Fitting a nanobody to the bacterial phosphocarrier HPr

A phenylalanine in a loop just past a helix is the most distinctive residue of this site on a bacterial HPr family phosphocarrier protein. Nearby, two helices present a mix of hydrophobic and acidic side chains.

Target sequence: MKRAEVECVISNELGLHLRAAAALVKIAEGFTSEVTLYRDGMSANGKSIIALVTLAAAKGMRLRIVAEGSDADEAVSALGVLVSDGFGEST

Starting nanobody: QVQLAESGGGLVQPGGSLRLSCSASGGSGRILLAGWYRQAPGKQRELVASINLKEDDKTNYADSVKGRFTISRDNVEKRVYLEMNNLKPEDTAVYYCNALIRVDMYWGQGTQVTVSS

The predicted pose of the binder on its target:
Amino acid sequence: MKRAEVECVISNELGLHLRAAAALVKIAEGFTSEVTLYRDGMSANGKSIIALVTLAAAKGMRLRIVAEGSDADEAVSALGVLVSDGFGEST
Amino acid sequence: QVQLAESGGGLVQPGGSLRLSCSASGGSGRILLAGWYRQAPGKQRELVASINLKEDDKTNYADSVKGRFTISRDNVEKRVYLEMNNLKPEDTAVYYCNALIRVDMYWGQGTQVTVSS
């Protein structure tokens, strides 16, 4: 089974708040891979809005996105782009 | 609503070429990440090629198509292309484009490519 990861930096003013988490989950649910986000020593299921909001990831913080599954490379590419673009919000 | 539409599919002989086009309409956001996928009967959908517009058009290709296929985009129009050369019977599939636009992933309806004598 494939494993892939990417590091990215939160760039939007509100960080990984409710709306951003919902957008992330929507994209992540399109992939069969398991998705986990890491901030320092904390982790969150990338397909859970509640878990993602609990990471409290703010602007300037580094995230590591890990996917495991047959579409892992595609998953981290899409999620990395979403985060880097600031979840469609002004930065 | 954004809609993706593929075109350019068809029947070709082995060794032939086709150019697929994917156009995005119905929205104002720009494409951030785009890809071409294919699915042959009885097989899982697989990535063929991708282009990352957030990373200076960095491309990625499946091993089975490297050197034969080229993904590109039109910076003025919201279009993504797949140039397919030296086509083989194993390239026969329905080809789908997808694109990440703002916060949503969109898929086209697919275009059939058949490589056969």

Numbering runs sequentially along each chain, without an antibody scheme. All the structures and outcomes here are computed from models of the interface, and none is measured.

At the start, the binder's CDR1 leucines, Leu32 and Leu33, lie along the target helix bearing Ser77, Ala78, Val81 and Asp85, while its framework meets the target's Glu74. CDR2 and CDR3 add salt bridges and further packing. Each mutant is built on the best design so far and compared with it.

Does p.Leu100Val with p.Asp104Arg, both in CDR3, improve complementarity with the target? Prediction: no, binding is about the same. Leu100 rests on the target's Val81, whereas the shorter valine meets Ala78. Arginine gives up Asp104's salt bridge to the target's Lys26 and only grazes Ile27. The binder shifts, and contacts gained elsewhere may offset those lost. Neither substitution is kept.

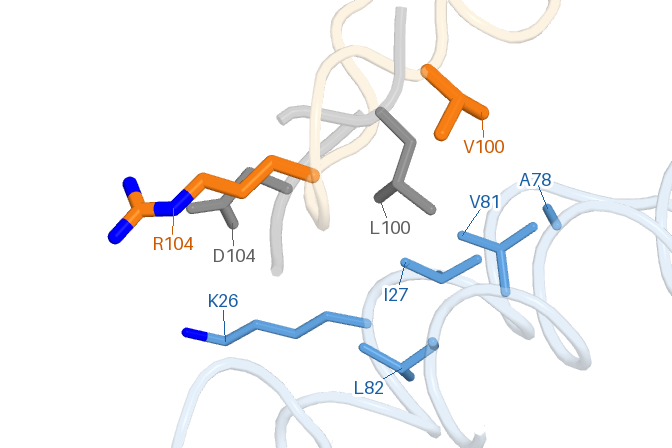
The p.Leu100Val and p.Asp104Arg sites near the target's Lys26, Ile27, Ala78 and Val81, with old side chains gray, new ones orange and target residues blue. In every panel, a dashed line is a polar contact in that particular model; the text follows the consensus of the predictions, so the two can differ.

How does p.Lys54Tyr in CDR2 change affinity? Prediction: it probably leaves it about unchanged. Lysine forms a salt bridge with the target's Asp85, while tyrosine finds no lasting partner. The binder moves, and its Tyr37 gains a hydrogen bond to the target's Asp71, which may compensate. Lysine stays for now.

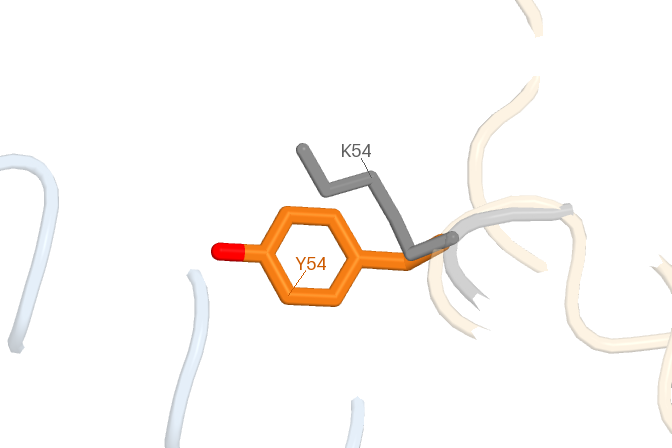
The p.Lys54Tyr site, with the old binder laid onto the new pose and no target residue close enough to draw.

What is the binding outcome of p.Leu32Ser in CDR1? Prediction: greatly impaired binding. Leucine covers the target's Val81 and Asp85, but with serine the binder cannot be placed reliably. A small polar side chain probably removes packing that the starting arrangement needs.

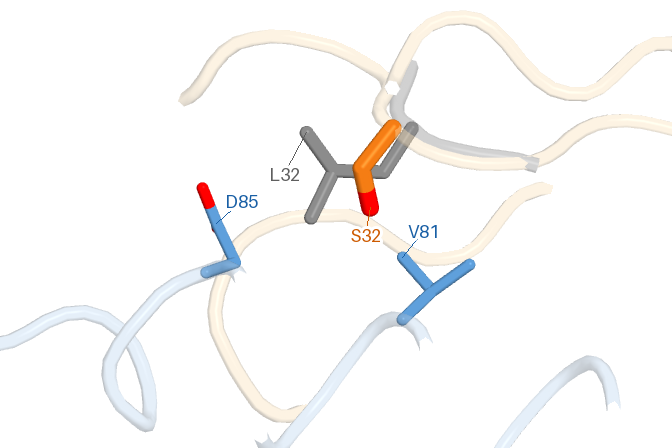
The p.Leu32Ser site with the target's Val81 and Asp85.

Does p.Leu33Tyr, next along CDR1, hurt binding? Prediction: yes, badly. Leucine sits against the target's Ser77 and Ala78, and tyrosine keeps both while adding Val81. These contacts do not explain the loss, though a rigid ring may fit poorly so close to the helix.

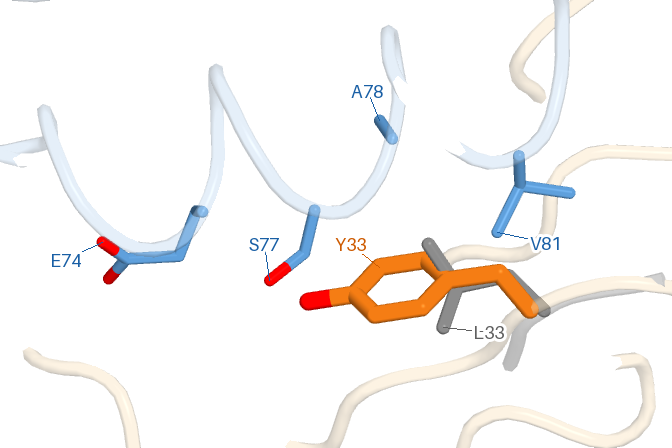
The p.Leu33Tyr site with the target's Glu74, Ser77, Ala78 and Val81.

Does p.Arg102Pro in CDR3 improve the fit? Prediction: no, binding worsens. Arginine hydrogen-bonds to the backbone of the target's Gly88. Proline has no donor to offer and merely brushes Leu82 and Gly88, so the missing bond is a likely cause.

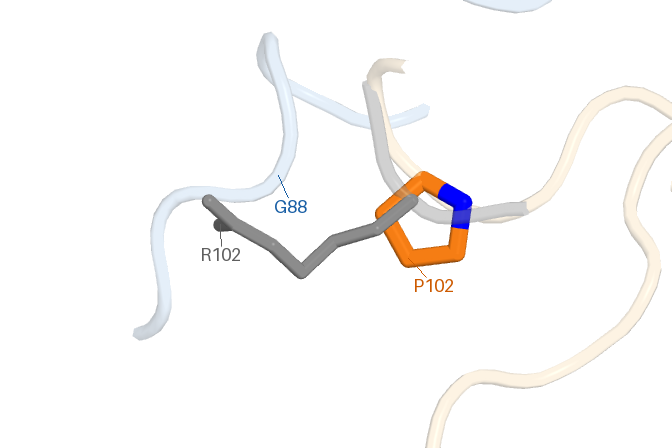
The p.Arg102Pro site with the target's Gly88.

How does p.Leu100Asn with p.Met105Trp, both in CDR3, change affinity? Prediction: it probably lowers it sharply. Beforehand, Leu100 contacts the target's Val81, and Met105 lightly touches Ile27, Phe31 and Ala78. Afterwards, no dependable complex emerges. Either an amide on a hydrophobic surface or tryptophan's bulk could be responsible.

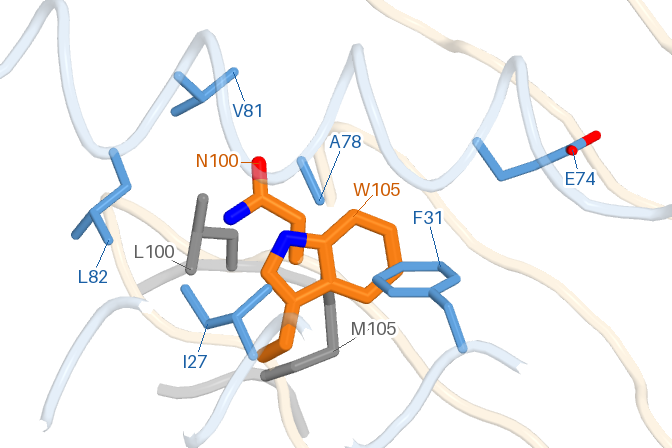
The p.Leu100Asn and p.Met105Trp sites with the target's Ile27, Phe31, Ala78 and Val81.

What is the binding outcome of p.Leu33Phe? Prediction: severely impaired binding. Leucine's fit against the target's Ser77 and Ala78 gives way to an uncertain placement of the whole binder. Phenylalanine lacks tyrosine's hydroxyl, so the ring itself looks like their shared problem.

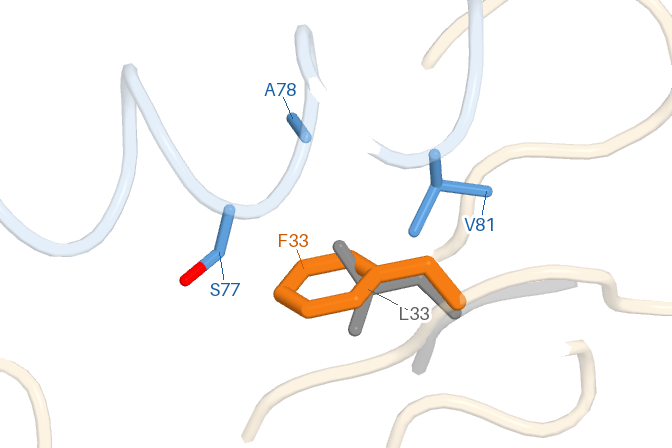
The p.Leu33Phe site with the target's Ser77, Ala78 and Val81.

Does p.Leu33Val with p.Arg102His hurt binding? Prediction: yes, heavily. Both side chains get shorter, one where leucine meets the target's Ser77 and Ala78, the other where arginine reaches Gly88. The modelled complex becomes unreliable, and the two effects cannot be separated.

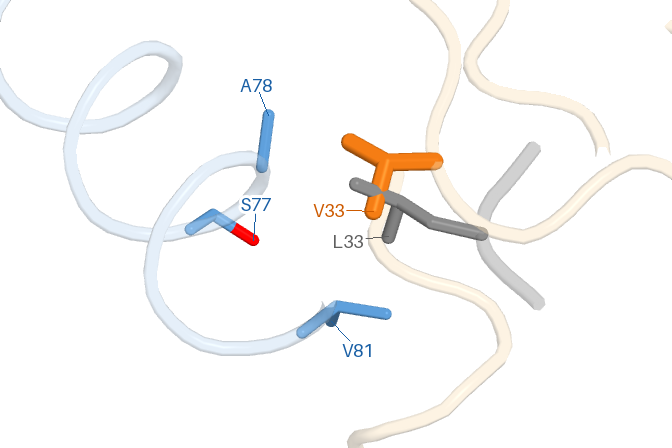
The p.Leu33Val site with the target's Ser77, Ala78 and Val81.

Does p.Arg102Gly improve complementarity? Prediction: no, binding worsens. The hydrogen bond to the target's Gly88 disappears, leaving a faint touch on Leu82. Since flexible glycine and rigid proline both lose ground, arginine's side chain seems to be what matters.

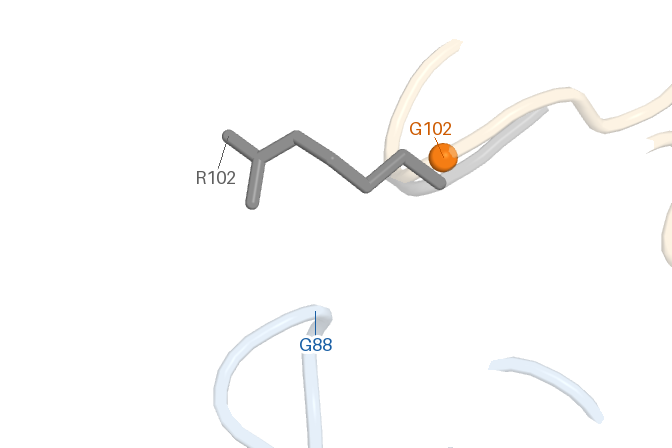
The p.Arg102Gly site with the target's Gly88.

How does p.Lys54His with p.Val103Ile, in CDR2 and CDR3, change affinity? Prediction: it probably raises it. Histidine trades the salt bridge with the target's Asp85 for contact with Val81. Valine touches the target's Ala23, Leu82 and Phe87, while isoleucine lies on Leu82 and Asp85.

The binder also shifts. Its Leu32 leaves the target's Val81 and Asp85, its Leu33 moves off Ser77 to meet Glu74, and its Tyr37 hydrogen-bonds to Asp71. A similar shift with p.Lys54Tyr brings no predicted gain, so movement alone is an unlikely explanation. Neither substitution can take sole credit, and both enter the best design so far.

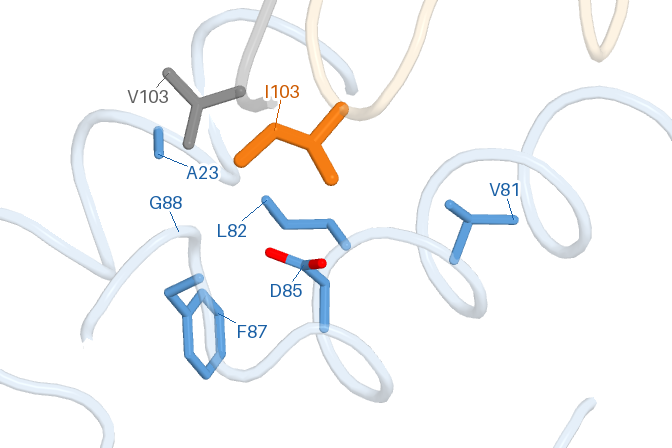
The p.Val103Ile site with the target's Ala23, Leu82, Asp85 and Phe87.

What is the binding outcome of p.Leu100Phe? Prediction: improved binding. Leucine now touches the target's Ala78 and Val81. Phenylalanine holds both and reaches Ile27 as well, suggesting that its ring fills hydrophobic space between the two helices. It is carried forward.

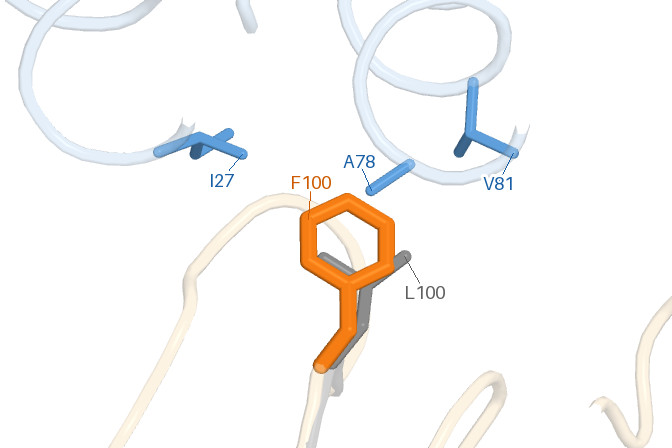
The p.Leu100Phe site with the target's Ile27, Ala78 and Val81.

Does p.Leu33Arg hurt binding? Prediction: yes, severely. In the current arrangement, leucine nestles against the target's Phe31 and Glu74. Arginine instead contacts Ser77 and Ala78, hydrogen-bonding to the serine. Meanwhile the binder's Phe100 loses the target's Val81, and its Met105 loses Phe31. The new bond and other added contacts apparently cannot make up for the disturbed packing.

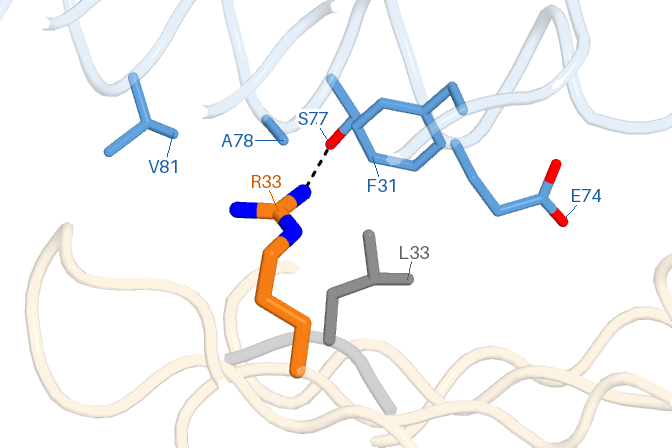
The p.Leu33Arg site with the target's Phe31, Glu74, Ser77 and Ala78.

Does p.Phe100Ile improve the fit? Prediction: no, binding worsens. Isoleucine keeps the target's Ala78 and picks up Phe31, but lets go of Ile27 and Val81. The binder gains polar contacts elsewhere, including a salt bridge from its Asp104 to the target's Lys26, yet the ring's reach seems to be worth more.

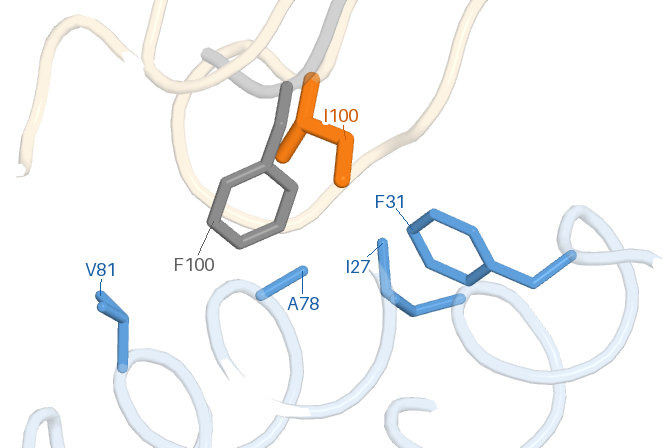
The p.Phe100Ile site with the target's Ile27, Phe31, Ala78 and Val81.

How does p.His54Val change affinity? Prediction: it probably leaves it much the same. By now histidine only skims the target's Val81, and valine makes no persistent contact. This position appears to contribute little, and histidine stays.

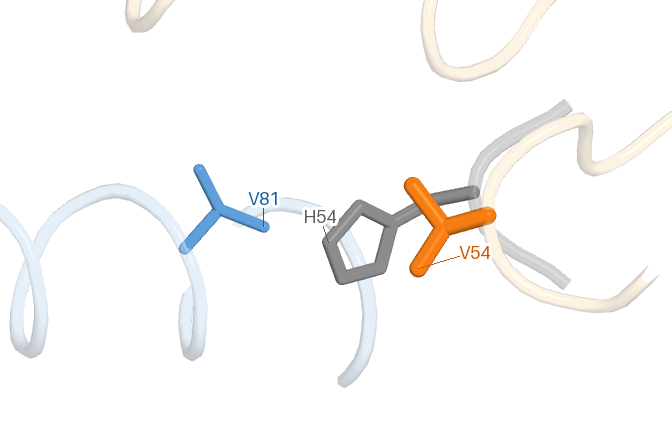
The p.His54Val site with the target's Val81.

What is the binding outcome of p.Met105Leu? Prediction: improved binding. Methionine leans on the target's Phe31, while leucine covers both Phe31 and Gly30. Glycine has no side chain, which may let a branched hydrophobic group settle close to the backbone. Although the binder's Arg45 loses its hydrogen bond to that glycine, leucine joins the best design so far.

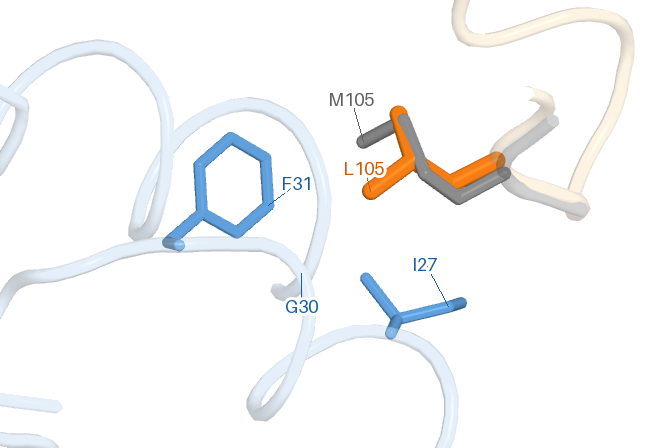
The p.Met105Leu site with the target's Ile27, Gly30 and Phe31.

Does p.His54Asp with p.Phe100Leu hurt binding? Prediction: yes, binding weakens. Aspartate loses histidine's light touch on the target's Val81. Leucine retains Ala78 and Val81 but falls short of Ile27, and the binder's Leu33 slips off the target's Phe31. Earlier mutants point to the lost ring, though a negative charge facing this acidic helix may contribute.

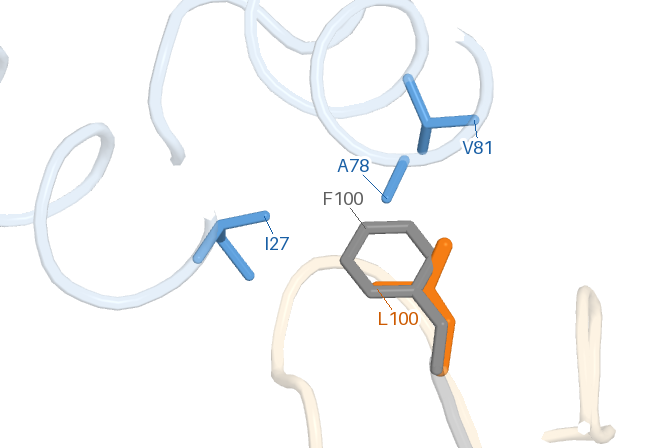
The p.Phe100Leu site with the target's Ile27, Ala78 and Val81.

Does p.Leu33Val with p.Leu105Asn improve complementarity? Prediction: no, binding is far worse. Both leucines touch the target's Phe31, with Leu33 also meeting Glu74 and Leu105 meeting Gly30. With one shortened and the other made polar, the binder has no trustworthy placement. Stripping cover from Phe31 is a plausible cause, but neither substitution is isolated.

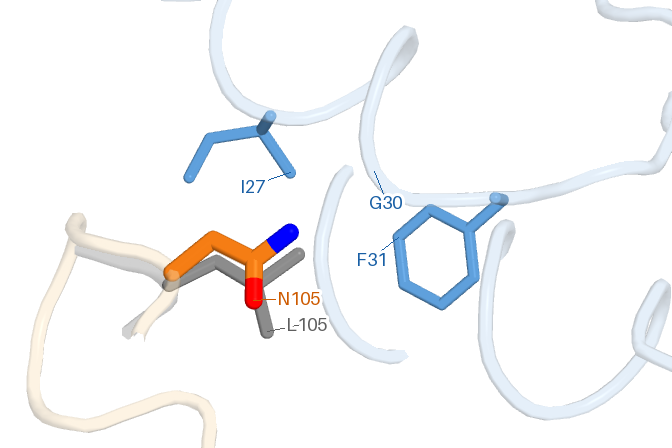
The p.Leu105Asn site with the target's Ile27, Gly30 and Phe31.

The best design overall carries p.Lys54His, p.Leu100Phe, p.Val103Ile and p.Met105Leu. It is predicted to bind far better than the starting nanobody, with a confidently modelled interface.

Final sequence: QVQLAESGGGLVQPGGSLRLSCSASGGSGRILLAGWYRQAPGKQRELVASINLHEDDKTNYADSVKGRFTISRDNVEKRVYLEMNNLKPEDTAVYYCNAFIRIDLYWGQGTQVTVSS

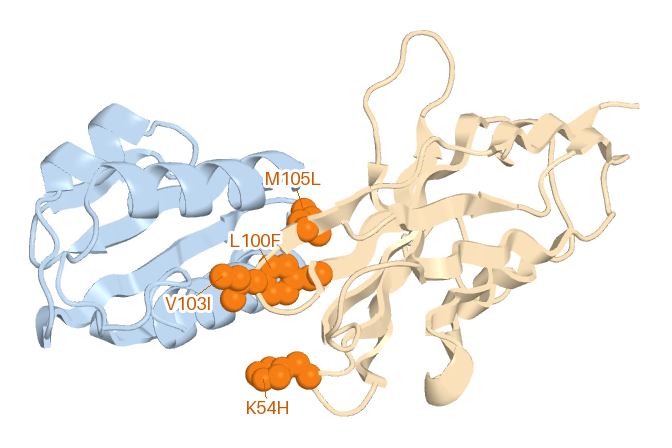
The whole final complex, with the target pale blue, the binder pale orange and side chains that differ from the start as orange spheres.

For this target, the predictions favor well-fitted hydrophobic side chains. The binder does best with phenylalanine at 100, spanning the target's Ile27, Ala78 and Val81, and leucines at 33 and 105, both against Phe31. Its Ile103 covers the target's Leu82 and Asp85, though its benefit is seen only alongside His54.

Polar contacts surround this core. Arginine is favored at binder position 102 and ends up in a salt bridge with the target's Asp85. The binder's Tyr37 hydrogen-bonds to the target's Asp71, its Ser50 to Glu74, its Asn52 to Ser77, and its Asn60 to Lys2 and Glu74, though none of these four is varied. Binder position 54 looks comparatively tolerant.

The predictions argue against aromatic rings or arginine at binder position 33, smaller aliphatic side chains in place of Phe100, glycine or proline at 102 and, at least in the starting arrangement, serine at 32. Valine at 33 and asparagine at 100 or 105 are also suspect, although each appears only in double mutants.